# A minibinder against the C-terminal region of Spo0A

An arginine projecting from a helix sat at the heart of the site on this target, the C-terminal region of the sporulation initiation factor Spo0A. The starting design, a 67-residue minibinder, surrounded it with side chains from its second and third helices. All structures and binding outcomes here were computed, and none was measured in an assay.

Target sequence: MNETEKILCSIGITPNFKGYGYILEAVDILHEHPHKSMEGLYKEIQCKYKVKTWQSVRNAIRYCVARLQVKSNKEAFEKIFEIKLQEDTNIKNSVFLQLIAKNRHY

Starting binder: MKKYSAEELEEIIERIAAPALRAMRRGASEEEIYEIIFNGADDLDDDNYDYVTTKVIRRVRRAARAQ

Structure prediction before any mutation:
């Protein structure tokens, strides 16, 4: 299990989520292309996984990010990335993915 | 890139939350409820999407705890 997969599982995002594979791909893309737009990112994943709409990719990732509203998952995320999220967290998909992508080691 | 007033955002939030809350009260699965929320926000740009979906999810979760 790679580093990104370990992070996802520890924050309550497991392989049974539709967005799990999309997040892995998104993190890989952002690692190589850190300035990629979010729409471009979703469309690239859409094409690779043959998803009907790019919004479906965005939705599947958003569902995974929403797991951070569960207290234990939020606390695990805060510990891993050494940050403090406000109680009514509005963490963007972009922020979530970039934090993970920048945390990867070669 | 669409900018909404606070009133416009609240109207969008209410429009999406109503069917999500009805589904929650019917006993719909969490997955079905989130699908309603996210599909309702499909046409929003990313910043508005993140803001609106967060607010609707919070509203639904609070209502669920009140039951």
């Amino acid at each position: 299990m790679n580093e990104t997969e370990k992070i996802l599982c520890s924050i309550g995002i497991t392989p049974n989520f539709k967005g799990y594979g999309y997040i892995l791909e998104a993190v890989d893309i952002l690692h190589e292309h850190p300035h990629k737009s979010m729409e471009g990112l979703y469309k690239e994943i859409q094409c690779k996984y043959k998803v009907k709409t790019w919004q479906s990719v965005r939705n599947a990732i958003r569902y995974c990010v929403a797991r951070l509203q569960v207290k234990s998952n939020k606390e695990a995320f805060e510990k891993i990335f050494e940050i403090k999220l406000q109680e009514d967290t509005n963490i963007k998909n972009s922020v979530f993915l970039q934090l993970i992508a920048k945390n990867r080691h070669y | 890139m669409k900018k909404y007033s606070a009133e416009e955002l609240e109207e969008i939030i209410e429009r999406i939350a109503a069917p999500a809350l009805r589904a929650m009260r019917r006993g719909a699965s969490e997955e079905e409820i989130y699908e309603i929320i996210f599909n309702g926000a499909d046409d929003l740009d990313d910043d508005n999407y993140d803001y609106v979906t967060t607010k609707v999810i919070r509203r639904v979760r609070r209502a669920a705890r009140a039951q």

That arginine was target Arg62. Each round applied substitutions to the reference, the best binder so far, and was compared against it. Substituted positions always belong to the binder.

## The central helix and its margins

Round 1 put tyrosine in place of Phe38, and predicted affinity was compromised. Both rings lay against target Asn59, Arg62 and Tyr63, so the contacts did not explain the loss. The added hydroxyl may have been costly to bury there. The starting design remained the reference.

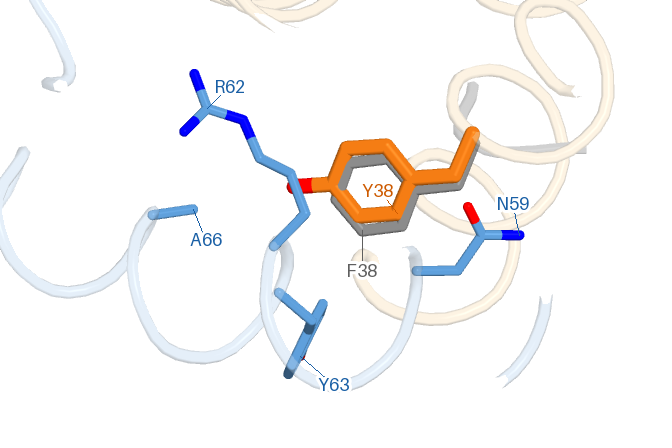
Tyrosine in place of binder Phe38, near target Asn59, Arg62, Tyr63 and Ala66, with the old side chain gray, the new one orange and target residues blue. Here and below, any dashes link polar atoms that lie close in one sampled model; the text counts only contacts that most of the models share.

In round 2, glutamine in place of Glu31 and glutamate in place of Asp46 boosted predicted binding. Position 31 only grazed target Tyr63, before and after. Glu46 kept the aspartate's salt bridge to target Arg58, and its longer chain also reached target Met38 and Tyr42, packing against both and hydrogen bonding to the tyrosine. That reach was the likelier source of the gain, though this round could not separate the substitutions. Both entered the reference.

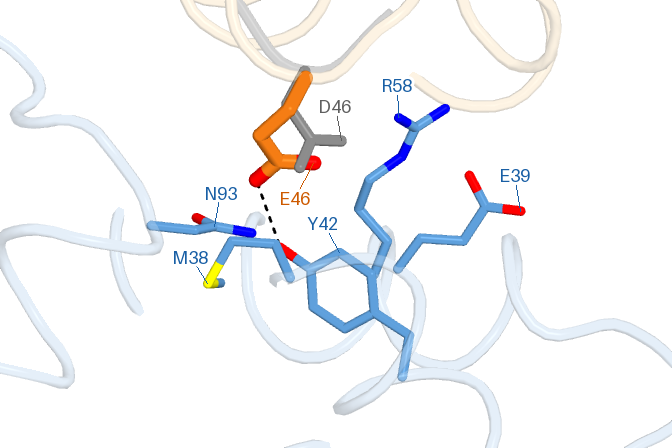
Glutamate in place of binder Asp46, with target Met38, Tyr42 and Arg58.

For round 3, histidine in place of Phe38 and glutamate in place of Arg61, the call was that predicted binding fell sharply. No reliable pose emerged, and the pair was discarded. Histidine brought polarity to a nonpolar packing position, while glutamate replaced an arginine that had rested on target Gln69 and hydrogen bonded to its backbone. Either could have been responsible.

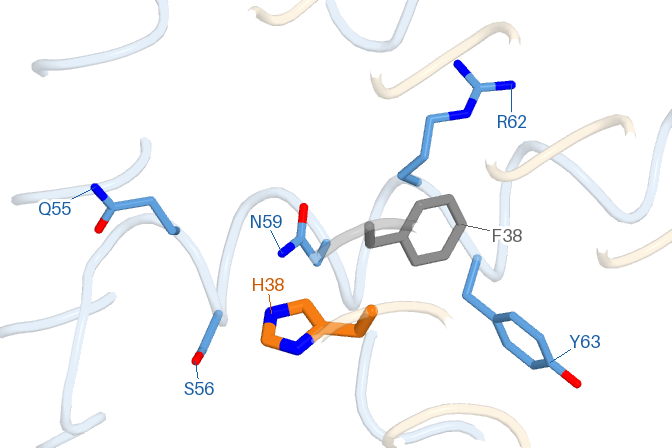
Histidine in place of binder Phe38, with target Asn59, Arg62 and Tyr63.

Round 4 introduced glutamine in place of both Asp42 and Asp50, leaving predicted affinity essentially unaltered. Gln42 still packed against target Gln55 and kept a backbone hydrogen bond with target Arg58, but lost the bond to target Asn59. Gln50 gave up the salt bridge to target Arg62 and instead hydrogen bonded to target Asn90 and the backbone of Ile91. These changes may have offset one another. The reference stood.

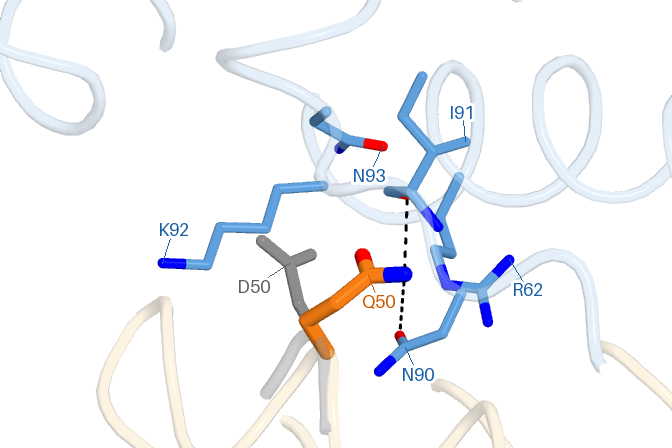
Glutamine in place of binder Asp50, with target Arg62, Asn90, Ile91 and Lys92.

In round 5, tyrosine in place of Asp42 and glutamine in place of Thr53 greatly reduced predicted binding. The new tyrosine left target Gln55 and Arg58 for Asn59 and Arg62, while Gln53 traded the threonine's hydrogen bond to target Arg62 for one to the backbone of target Asn90. The binder shifted, breaking the salt bridge from its Glu30 to target Arg67 and the backbone bond from its Leu44 to target Arg58. The larger side chains may not have fitted the original pose, and neither was kept.

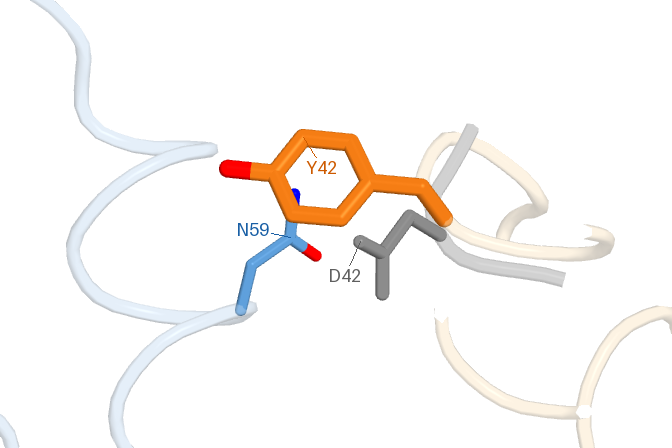
Tyrosine in place of binder Asp42, near target Asn59, with the old binder laid onto the new pose.

Round 6 placed tryptophan at both Tyr34 and Glu46, and the call was a steep drop in computed binding. The complex could not be modelled with confidence. Tyr34 had lain against target Tyr63 and Ala66, where a larger ring might not fit, and tryptophan at position 46 could not form a salt bridge with target Arg58. The pair was dropped.

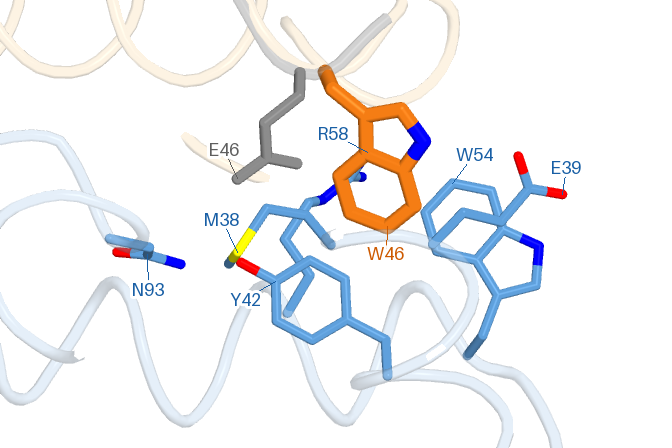
Tryptophan in place of binder Glu46, with target Met38, Tyr42 and Arg58.

## Around target Arg62 and Tyr63

Round 7 tested serine in place of Asp50 alone, and predicted affinity improved. The backbone hydrogen bond with target Arg62 persisted, while the salt bridge to it and the packing against target Arg62 and Lys92 disappeared. Lost contacts did not readily explain a gain. Possibly the carboxylate cost more to strip of water than its salt bridge repaid. Ser50 joined the reference.

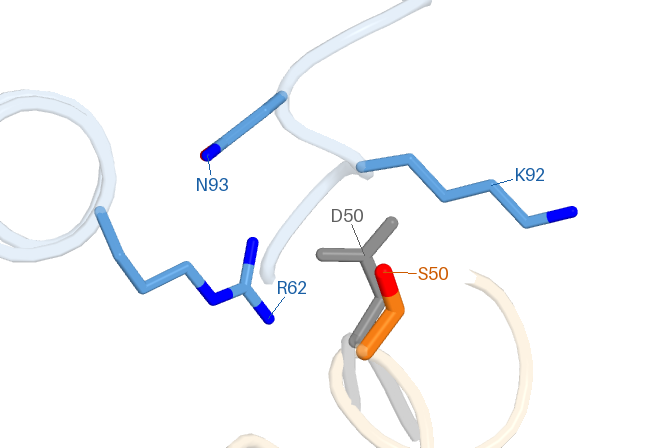
Serine in place of binder Asp50, with target Arg62, Lys92 and Asn93.

In round 8, glutamine in place of Tyr34 and serine in place of Arg61 reduced predicted binding. Gln34 still met target Tyr63 but no longer Ala66, and Ser61 lost the arginine's hold on target Gln69 without finding a steady partner. The pose moved, again breaking the links from binder Glu30 to target Arg67 and from binder Leu44 to target Arg58. The original side chains, which may have braced this edge of the interface, were retained.

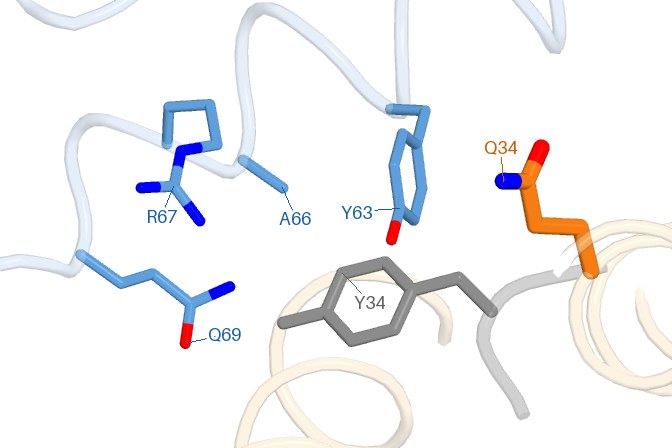
Glutamine in place of binder Tyr34, with target Tyr63, Ala66, Arg67 and Gln69.

For round 9, aspartate in place of Ser50 and tyrosine in place of Ile57, the call was that predicted binding was far down. Asp50 regained its salt bridge to target Arg62. Tyr57 packed against target Gln69, which isoleucine had only brushed, but binder Arg61 lost its packing there and binder Asn39 lost a hydrogen bond to target Asn59. Round 7 suggested that aspartate explained part of the decline, and crowding by tyrosine may have added to it. Neither was adopted.

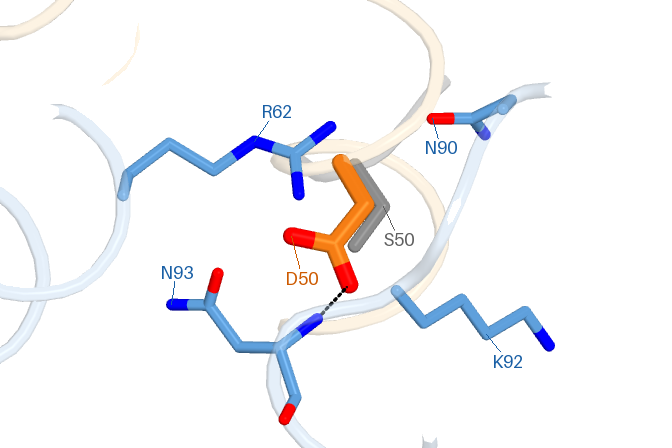
Aspartate in place of binder Ser50, with target Arg62, Asn90 and Lys92.

Round 10 brought leucine in place of Phe38 and valine in place of Arg58, and predicted affinity improved. Leu38 covered the same target residues as phenylalanine (Asn59, Arg62 and Tyr63), showing that this packing did not need a ring. Val58 exchanged the arginine's salt bridge and hydrogen bond with target Asp88 for packing against target Glu87 and Asp88. New hydrogen bonds joined binder Glu30 to target Tyr63, the binder's Ala41 backbone to target Arg58, and binder Arg61 to the backbone of target Ala66. The smaller side chains perhaps let the helices seat better, and both were carried forward.

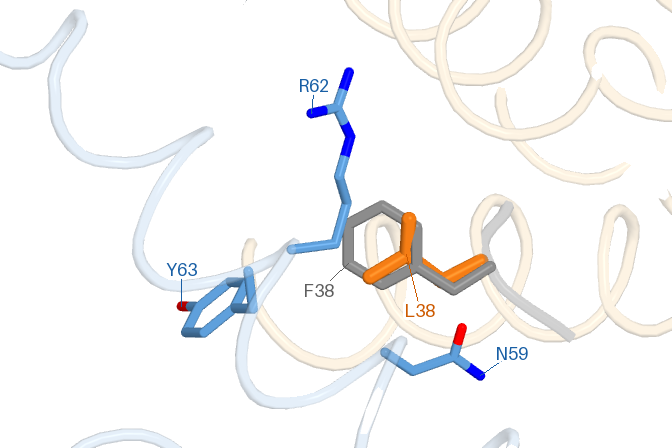
Leucine in place of binder Phe38, with target Asn59, Arg62 and Tyr63.

## The flanks and the target's loop

In round 11, aspartate in place of Glu46 reduced predicted binding. The salt bridge to target Arg58 survived, but the contacts with target Met38 and Tyr42 did not. This lone reversal supported the reading of round 2, that length mattered even at equal charge. Glu46 stayed.

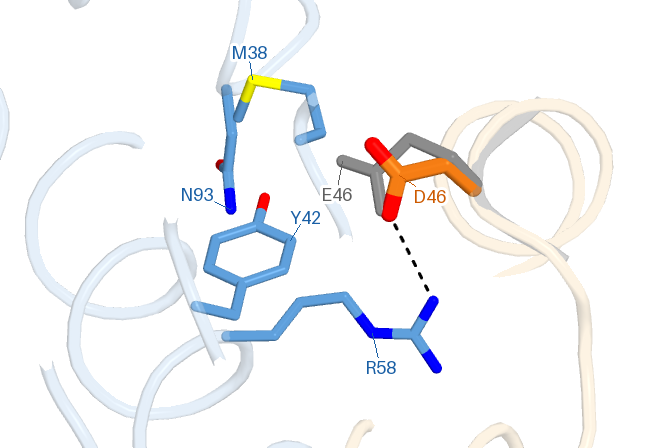
Aspartate in place of binder Glu46, with target Met38, Tyr42 and Arg58.

For round 12, aspartate in place of Tyr49 and tryptophan in place of Thr54, the call was a severe loss of predicted binding, with no dependable pose. Tyr49 had packed against target Arg58 and Arg62 and hydrogen bonded to Asn59, while Thr54 had hydrogen bonded to target Arg62 and Asn90. Removing the ring, adding bulk at the threonine, or both may have disrupted this central network. The reference was unchanged.

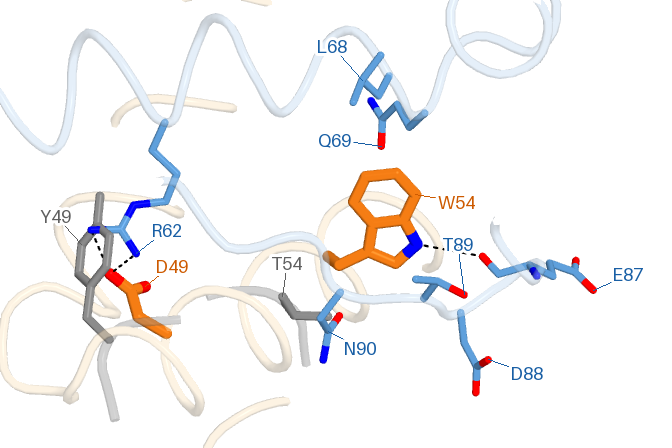
Tryptophan in place of binder Thr54 and aspartate in place of binder Tyr49, with target Arg62, Gln69, Asp88 and Asn90.

Round 13 set phenylalanine in place of Gln31 and glutamate in place of the binder's Arg62, and predicted affinity was compromised. Phe31 gained packing against target Tyr63. However, Glu62 forfeited a salt bridge to target Glu87 and brought negative charge close to target Asp88, and binder Arg65 also lost its salt bridge to target Glu87. Repulsion from this acidic loop was a plausible cause. Both substitutions were set aside.

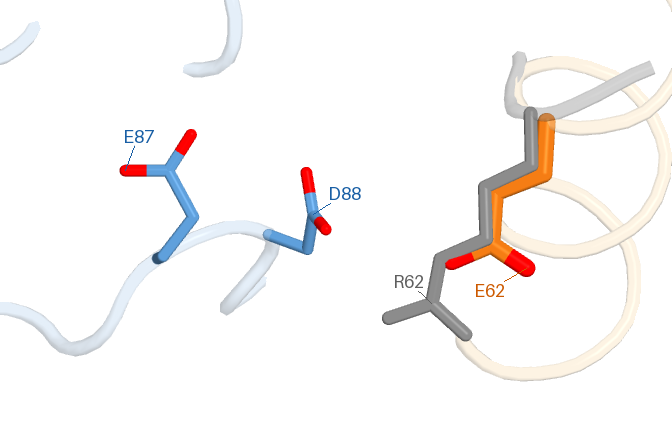
Glutamate in place of binder Arg62, with target Glu87 and Asp88.

In round 14, tryptophan in place of Tyr49 and glutamate in place of Thr53 strongly reduced predicted binding. The pose was too uncertain to interpret, and neither was kept. Tryptophan lacked the tyrosine's hydroxyl, and glutamate replaced a compact hydrogen-bonding partner of target Arg62. Both were larger, which may have been hard to accommodate around that arginine.

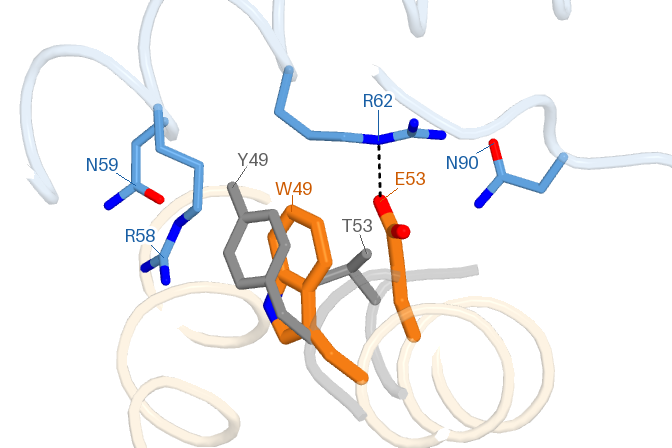
Tryptophan in place of binder Tyr49 and glutamate in place of binder Thr53, with target Arg58, Asn59, Arg62 and Asn90.

For round 15, leucine in place of Glu30, the call was that predicted binding was down. Glutamate had formed a salt bridge with target Arg67 and a hydrogen bond with target Tyr63, whereas leucine could make neither and scarcely reached the arginine. Binder Arg61 also lost its bond to the backbone of target Ala66. This rim position appeared to favor an acid, and Glu30 stayed.

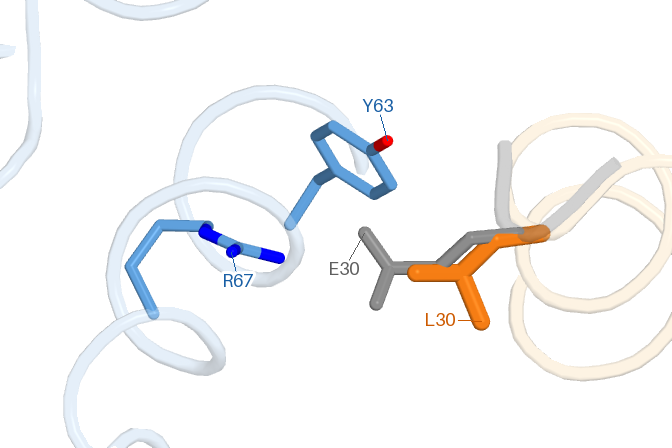
Leucine in place of binder Glu30, with target Tyr63 and Arg67.

Round 16 restored aspartate in place of Glu46 and arginine in place of Val58, and predicted affinity was heavily compromised. Asp46 left target Met38, Tyr42 and Arg58 for target Arg62 and Lys92. Binder Arg58 hydrogen bonded to target Thr89 and the backbone of Glu87 but formed no salt bridge, and the bonds that binder Glu30 and Ala41 had gained in round 10 vanished. The loss exceeded that for aspartate alone, suggesting that valine contributed in its own right. Neither reversal was kept.

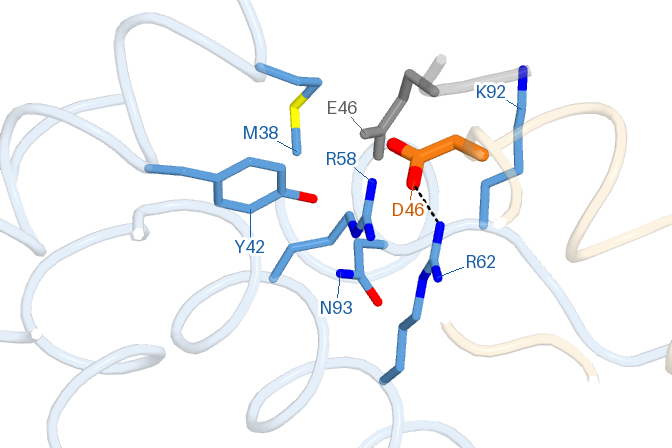
Aspartate in place of binder Glu46, with target Met38, Tyr42, Arg58, Arg62 and Lys92.

## The complete interface

The best design was that of round 10, carrying Gln31, Leu38, Glu46, Ser50 and Val58. It was predicted to bind far better than the starting design, with a confidently modelled interface.

Final binder: MKKYSAEELEEIIERIAAPALRAMRRGASEQEIYEIILNGADDLDEDNYSYVTTKVIVRVRRAARAQ

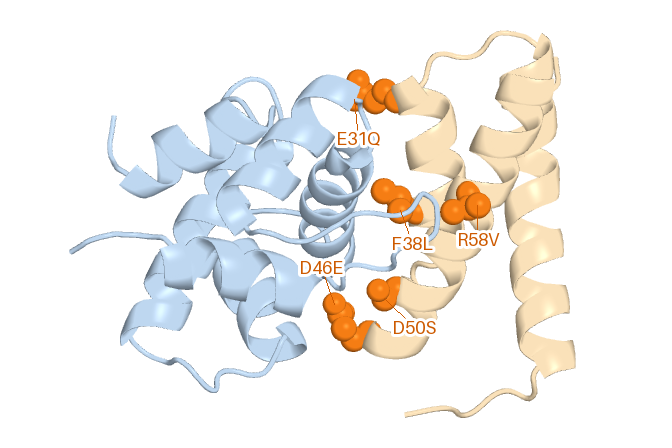
The whole final complex, with the target pale blue, the binder pale orange and side chains that differ from the start as orange spheres.

The predictions favored surrounding target Arg62 with nonpolar packing at binder position 38, tyrosine at 49, and small hydroxyl-bearing side chains at 50, 53 and 54. On the flanks, they favored a glutamate at 46 long enough to reach target Met38 and Tyr42 as well as Arg58, and another at 30 facing target Tyr63 and Arg67. The preferred design also had Tyr34 against target Tyr63 and Ala66, Arg61 against target Gln69, and a compact valine at 58 with arginines at 62 and 65 along the target's acidic loop. Several of these preferences rested only on paired substitutions.

The predictions argued against polar rings at binder position 38, bulky additions around the central arginine or at 42, and negative charge facing target Glu87 and Asp88. A salt bridge alone did not make a side chain preferable: binder positions 50 and 58 both ended without the ones they had started with.